User: The target is the gliding motility lipoprotein GldH from Bacteroidota, possibly just one domain of it.

Target sequence: MAFILTSCDRNRVFDENKEIQNTVWNRHNIISFKVPVTDTLSINKIFVNIRHGGQYEKSNIYIFINIIDPSGNKLRDTVNCILADDKGKWYGSGLGDIFSCQILYKNNISFPHSGNYTFELEQAMRIDNLKNVEDVGIRVEKIK

Starting nanobody sequence: EVQLVESGGGLVQAGGSLRLSCVASGINVETYTIAWYRQPPGNERDWVATIDEESIKYADSVKGRFTVSRDNAKNTLYLQMNSLEPEDTATYYCWDMKNFIWGQGTLVTVSS

The two are predicted to dock like this:
């Protein structure tokens, strides 16, 4: 069995990233993802994707996640995305001065109803212009 | 650990009433967004009602017949179902939107 296959992402329901303009994420810049769900039986994980430069000034990034389900119900949640260890070493992987992180947000969940789930991401660092953030994203994958 | 446990289902005649309970642990029903869903036999889950800190919303098919309430001291949500019709036959679930958690459900059968 080949260890490295593009089919390793066969469990992907959704995986999209959006570029942060000029790598500066303004506190009022909401990055939105519409996740179409048709399978309400599978168990899933949800990740927040973060790509950042090596000059990023903190070891973490707080993100507000606003979720809107197909029925219009809304929820606001917060994720603390840990990007570095206590010595400042980046956990992320990548080439050059760019580090990609995949932060587990939810594990072992299923969606109650089919339809579009909107995930809105806002940086919550209490900094008007958060520098050195390349992309942010949402990944949903099936576990079983 | 978050858990939701539904109860109160059973067999009822058309026109009758039932009250379902959703007992929560690990979350606070007073402030969390929690929804009632139902799954008719052989069909997808349908949204019934949602309660959050500010409001209660109902699907059009149940407005005026179903009422959501809560008992914060017991950390419990209720779904009062009146004027039941055969099409209300389903397994009823409560769902915690924040944690994406629901229980095992409780079966309601409405006979004609």
């Amino acid at each position: 069995m080949a260890f490295i296959l593009t089919s390793c992402d066969r469990n992907r329901v959704f995986d999209e990233n959006k570029e942060i303009q000029n790598t500066v994420w303004n506190r009022h810049n909401i990055i939105s993802f519409k996740v179409p769900v048709t399978d309400t039986l599978s168990i899933n994980k949800i990740f927040v994707n973060i790509r950042h430069g090596g000059q990023y000034e903190k070891s973490n990034i707080y993100i507000f996640i606003n979720i809107i389900d197909p029925s219009g119900n809304k929820l606001r949640d917060t994720v603390n995305c840990i990007l570095a260890d206590d010595k400042g070493k980046w956990y992320g992987s990548g080439l050059g001065d760019i580090f990609s992180c995949q932060i587990l947000y939810k594990n072992n969940i299923s969606f109650p109803h089919s339809g579009n789930y909107t995930f809105e991401l806002e940086q919550a660092m209490r900094i008007d212009n958060l520098k050195n953030v390349e992309d942010v994203g949402i990944r949903v994958e099936k576990i079983k | 650990e978050v858990q939701l446990v539904e109860s109160g289902g059973g067999l009822v005649q058309a026109g009758g009433s039932l009250r379902l309970s959703c007992v929560a642990s690990g979350i606070n029903v007073e402030t969390y967004t929690i929804a009632w869903y139902r799954q008719p036999p052989g069909n997808e889950r349908d949204w019934v009602a949602t309660i959050d800190e500010e409001s209660i919303k109902y699907a059009d098919s149940v407005k005026g017949r179903f009422t959501v309430s809560r008992d914060n001291a017991k950390n419990t949500l209720y779904l009062q179902m009146n004027s039941l019709e055969p099409e209300d036959t389903a397994t009823y679930y409560c769902w915690d939107m924040k944690n994406f958690i629901w229980g095992q459900g409780t079966l309601v059968t409405v006979s004609s």

Model: All structures and binding changes discussed here are computed predictions, with no measurement to confirm them.

User: The first candidate is M97→I, numbering sequentially along each chain. The binder's M97, in CDR3, lies against the target's I67, D69, N73, K74 and L75. What happens?

Model: The model makes it far less likely to bind and finds no convincing placement on the target. Isoleucine is also hydrophobic, but it is shorter and branches near the backbone, so it probably cannot follow the surface as flexible methionine does. The starting design remains the baseline.

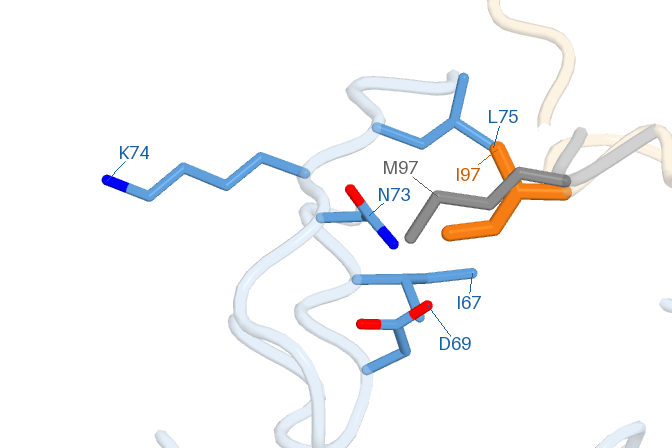
M97→I is shown with the old side chain in gray, the new one in orange and target residues I67, D69, N73, K74 and L75 in blue. Only one of the repeated predictions is pictured each time, with dashes for its possible hydrogen bonds; only those that persist from model to model count as bonds in the text.

User: What about N28→D in CDR1? The asparagine has no lasting contact with the target.

Model: Predicted binding is essentially unchanged. Aspartate makes no lasting contact either, so its charge presumably has nothing to act on. The swap is not kept.

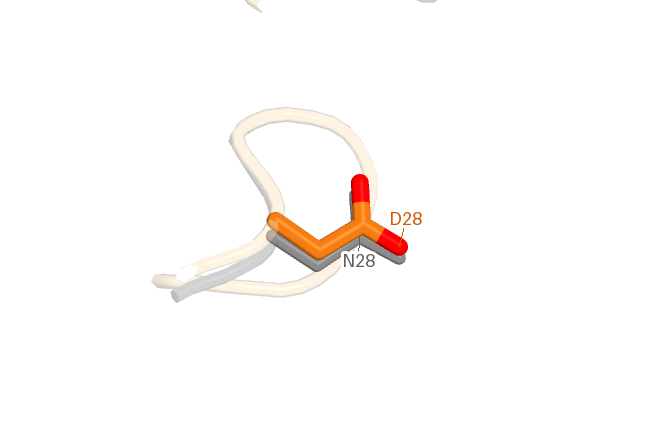
N28→D is shown, with no target residue near enough to draw.

User: Also in CDR1, T33 only grazes the target's K74. How does T33→V fare?

Model: It is a predicted gain and becomes the baseline. V33 rests against the target's L75, and the binder's framework R45 picks up a hydrogen bond to the backbone of target P112. Valine has threonine's shape with a methyl in place of the hydroxyl, which likely suits a leucine neighbor better.

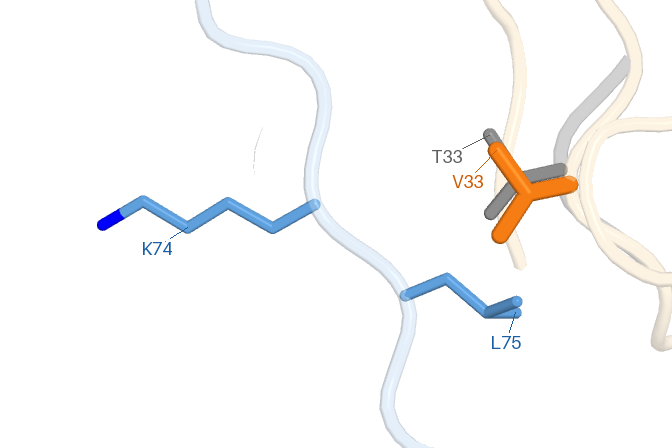
T33→V is shown beside target K74 and L75.

User: Next is D52→N in CDR2, where the aspartate has no steady partner on the target.

Model: The modelled interaction stays about the same. Asparagine finds no partner either, which suggests that this charge matters little to the interface. The baseline keeps D52.

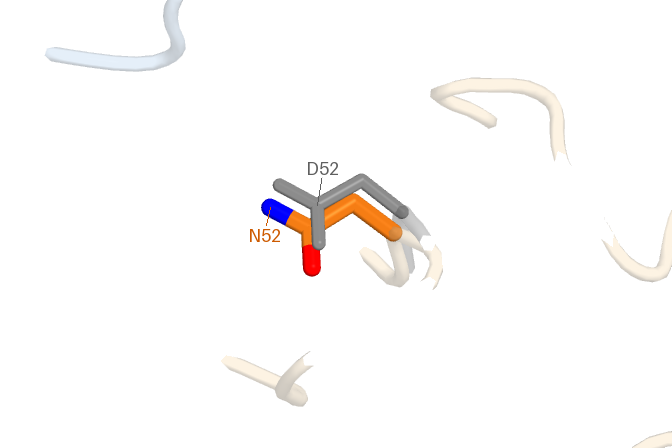
D52→N is shown, with no target residue within drawing range.

User: The binder's F100, in CDR3, sits against target I67, I109 and F111. What does F100→H do?

Model: It brings a large predicted loss, and the complex has no reliable arrangement. Histidine keeps a flat ring, but a smaller and more polar one, probably a poor match for this hydrophobic patch. F100 stays.

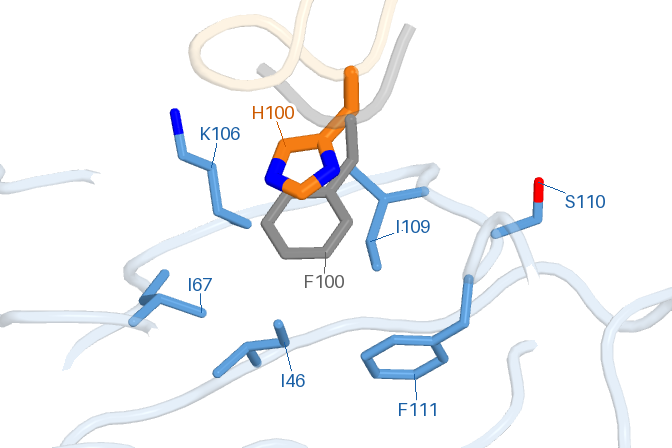
F100→H is shown with target residues including I67, I109 and F111.

User: And M97→L? The methionine still spans target I67, D69, N73, K74 and L75.

Model: This is computed to be strongly unfavorable, so it is dropped. Leucine retains only N73 and L75. Elsewhere, hydrogen bonds from binder R45 and K57 to the backbone of target P112 and G72 disappear. Taken with isoleucine, this suggests that the site needs a long, unbranched chain as well as hydrophobicity.

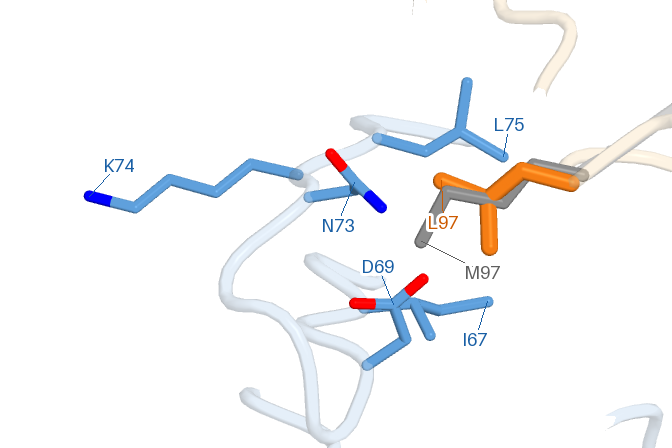
M97→L is shown among target I67, D69, N73, K74 and L75.

User: How about F100→L, replacing the ring that meets target I67, I109 and F111?

Model: By the model, this candidate is much less likely to bind, and its position on the target is uncertain. Leucine is nonpolar, so polarity cannot be the whole explanation at this site. The patch seems to need the size and flat face of phenylalanine, which the baseline retains.

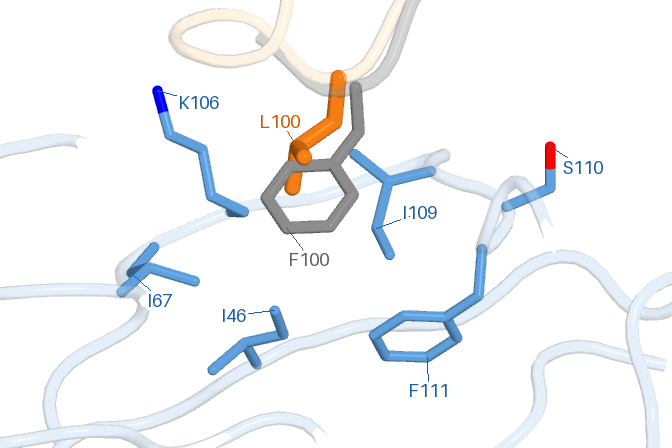
F100→L is shown near target I67, K106, I109 and F111.

User: In CDR2, T50 both hydrogen-bonds to the target's N73 and presses against it. What comes of T50→Q?

Model: The modelled interaction gets far weaker, with no dependable binding geometry. Glutamine can form hydrogen bonds too, but its polar group lies farther from the backbone and may overshoot or crowd N73. The swap is set aside.

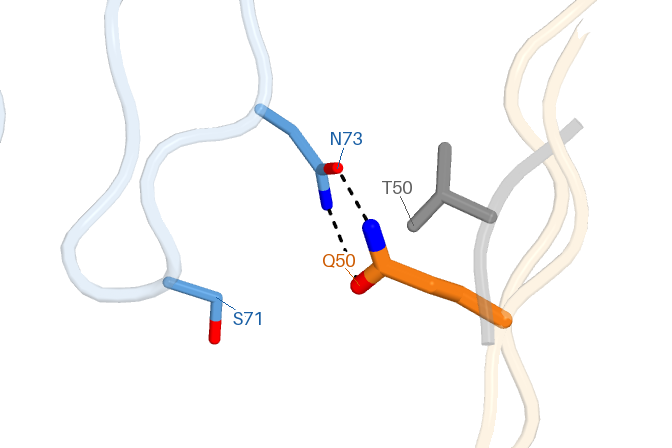
T50→Q is shown with target S71 and N73.

User: The binder's W95, at the base of CDR3, lies against P112 in a target loop. What about W95→Q?

Model: A large loss is predicted, and the model cannot place the binder with confidence. Proline rings often sit well on aromatic faces, and glutamine likely removes that broad support. W95 remains.

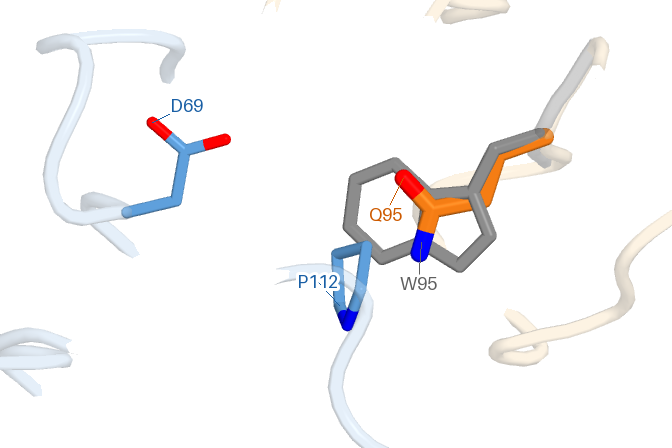
W95→Q is laid onto the earlier design's pose, with target D69 and P112.

User: The baseline's V33 touches target L75. What is the result of V33→S?

Model: The candidate is far less likely to bind, by the model, and valine stays. Serine holds no steady contact with the target. It is probably too small and polar to cover L75, lacking even the methyl of the original threonine.

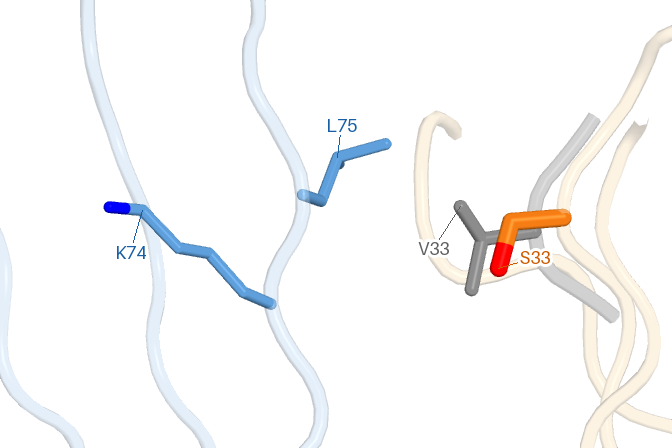
V33→S is shown next to target K74 and L75.

User: Then T50→K, replacing the threonine that is hydrogen-bonded to target N73?

Model: That swap is computed to be highly unfavorable, leaving no credible bound arrangement. Lysine's charge might clash with the nearby target K74, but neutral glutamine also gives a large predicted loss, so excess length is the simpler inference. The baseline keeps T50.

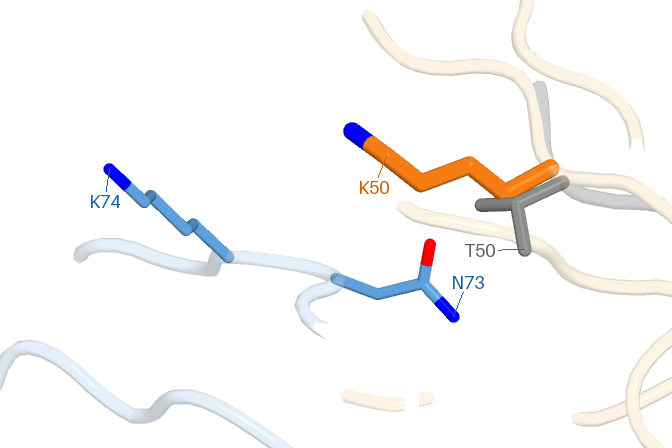
T50→K is shown with target N73 and K74.

User: What does F100→T do at the contact with target I67, I109 and F111?

Model: Predicted binding drops sharply, and no trustworthy complex emerges. Threonine is small and partly polar, so it probably leaves much of the patch uncovered. Like histidine and leucine, it is not carried forward.

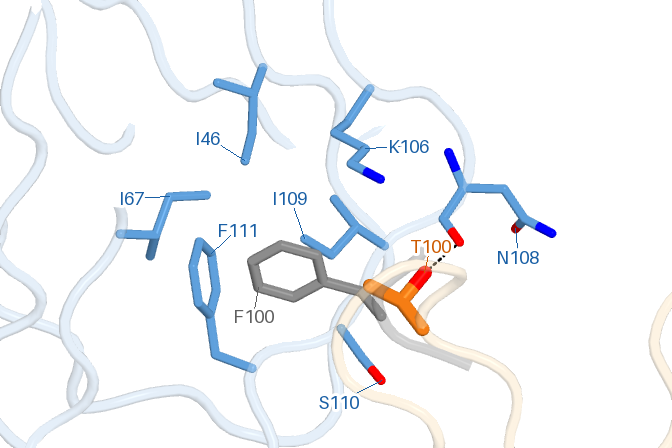
F100→T is shown with nearby target residues including I67, I109 and F111.

User: W95→Y puts a different aromatic ring where tryptophan meets target P112. How does it do?

Model: The modelled interaction becomes much weaker, so tryptophan stays. Tyrosine still touches P112, but the binder's M97 loses target I67 and D69, and its K57 loses the hydrogen bond to the backbone of target G72. The larger ring system may help hold the surrounding interface in position, something neither tyrosine nor glutamine appears to manage.

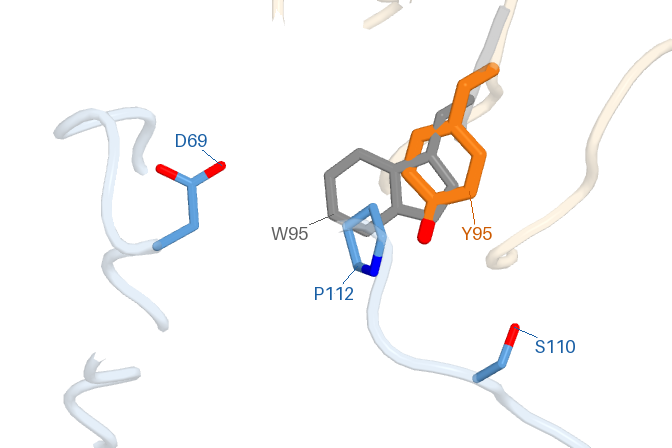
W95→Y is shown with target D69, S110 and P112.

User: What about V33→I, where the valine rests on target L75?

Model: It is a predicted loss, though milder than with serine, and is not kept. Isoleucine still reaches L75, but the binder's K98 no longer lies against target D77. The extra carbon may nudge CDR3 out of place. Among the residues tried here, valine seems to balance hydrophobicity and size best.

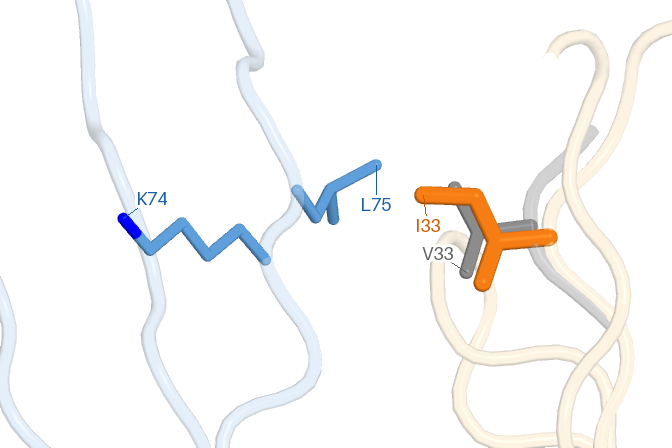
V33→I is shown beside target K74 and L75.

User: In CDR3, N99 only brushes the target's K106 and I109. What happens with N99→S?

Model: The model sees no clear change in binding. Serine brushes the same residues just as lightly. The hydrogen bond from binder K57 to the backbone of target G72 goes missing at no evident cost. Neither neutral side chain seems to contribute much, and the baseline stands.

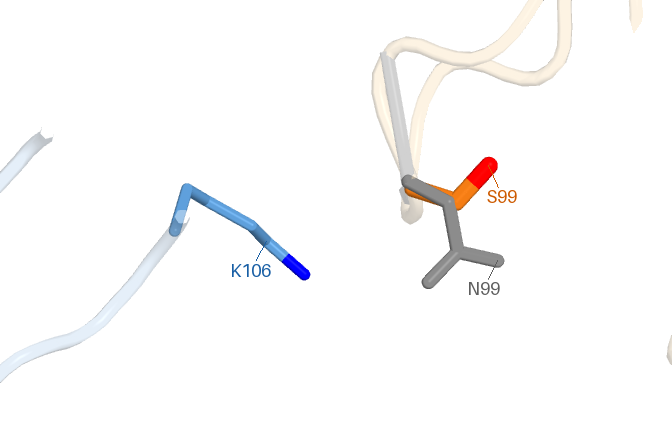
N99→S is shown with target K106.

User: And N99→D, from the same light contact with target K106 and I109?

Model: This one is computed to be favorable and joins V33 in the baseline. D99 forms a salt bridge with the target's K106. Aspartate is about the size of asparagine, so the gain probably comes from the charge. The same swap has no predicted effect at binder position 28, where there is no partner.

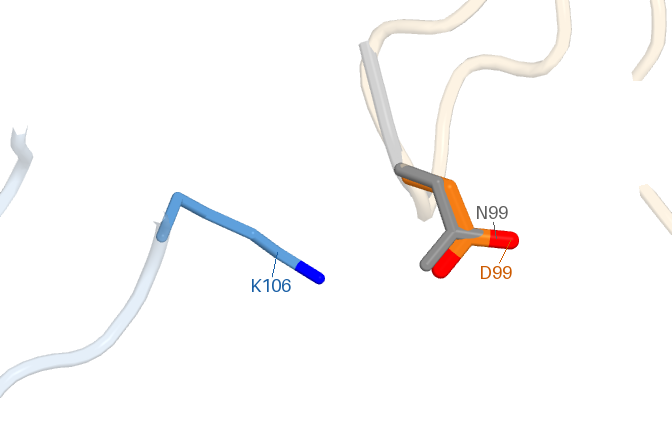
N99→D is shown next to target K106.

User: In this baseline, K57 in CDR2 has no steady contact with the target. What does K57→R do?

Model: The modelled interaction gets stronger, and R57 is carried forward. It hydrogen-bonds to the target's S71 backbone and to N73, and lies against G72. The charge is unchanged, so the likely advantage is arginine's longer reach and flat guanidinium group, which can donate hydrogen bonds in several directions.

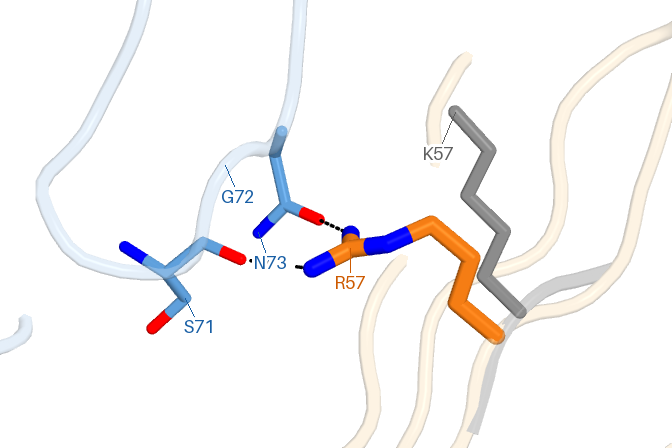
K57→R is shown with target S71, G72 and N73.

User: What about R57→E, replacing the arginine that engages target S71, G72 and N73?

Model: The model predicts a large loss. Glutamate makes no steady contact with the target, and a new contact between binder R45 and target P112 does not make up for it. A carboxylate is shorter and cannot donate arginine's hydrogen bonds. Since lysine also lacks steady contact yet fares only plainly worse than arginine, the negative charge may carry its own penalty. R57 stays.

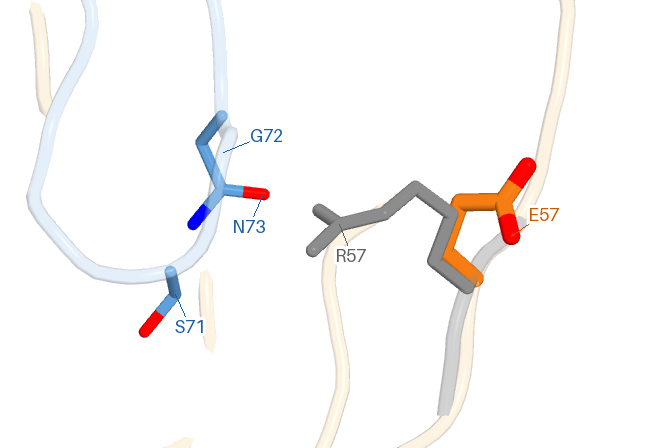
R57→E is shown beside target S71, G72 and N73.

User: Which design comes out best overall?

Model: It is the one carrying T33→V + N99→D + K57→R. By the model it is far more likely to bind than the starting nanobody, and its interface is predicted with confidence.

Final sequence: EVQLVESGGGLVQAGGSLRLSCVASGINVETYVIAWYRQPPGNERDWVATIDEESIRYADSVKGRFTVSRDNAKNTLYLQMNSLEPEDTATYYCWDMKDFIWGQGTLVTVSS

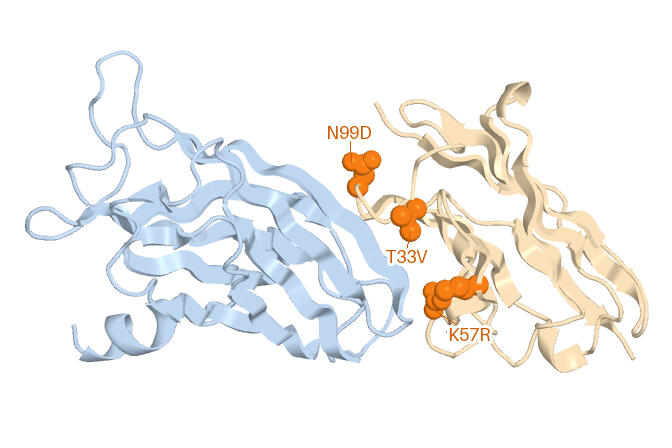
The whole final complex is shown with the target in pale blue, the binder in pale orange and the side chains that differ from the start as orange spheres.

User: What does this target want from a binder?

Model: The predictions favor closely fitted hydrophobic side chains in CDR3. The binder's long, unbranched M97 lies across the target strands at I67, D69 and N73 to L75. Its F100 sets a nonpolar ring against target K106, I109 and F111 in the final complex, and its W95 offers a broad face to target P112. Every replacement tried at these positions gives a large predicted loss, even chemically similar ones.

Around target S71 to N73, they favor a short hydrogen-bonding threonine at binder position 50 and a far-reaching arginine at 57. They also favor compact, nonpolar valine at 33, near target L75, and aspartate at 99, near target K106. The contacts these last two make when introduced are not among the steady ones in the final complex, so their explanations are less certain.

The binder's K98 forms a salt bridge with target D77, while its framework Y37, R45, W47 and W102 meet the target loops at S71, F111 and P112. None of these binder residues is varied, so their importance is inferred from contacts alone.

The predictions argue against branched chains at binder position 97, smaller or more polar residues at 95 and 100, long chains at 50, glutamate at 57, and anything smaller or larger than valine at 33. Changing charge away from the interface, as at 28 and 52, brings no predicted benefit.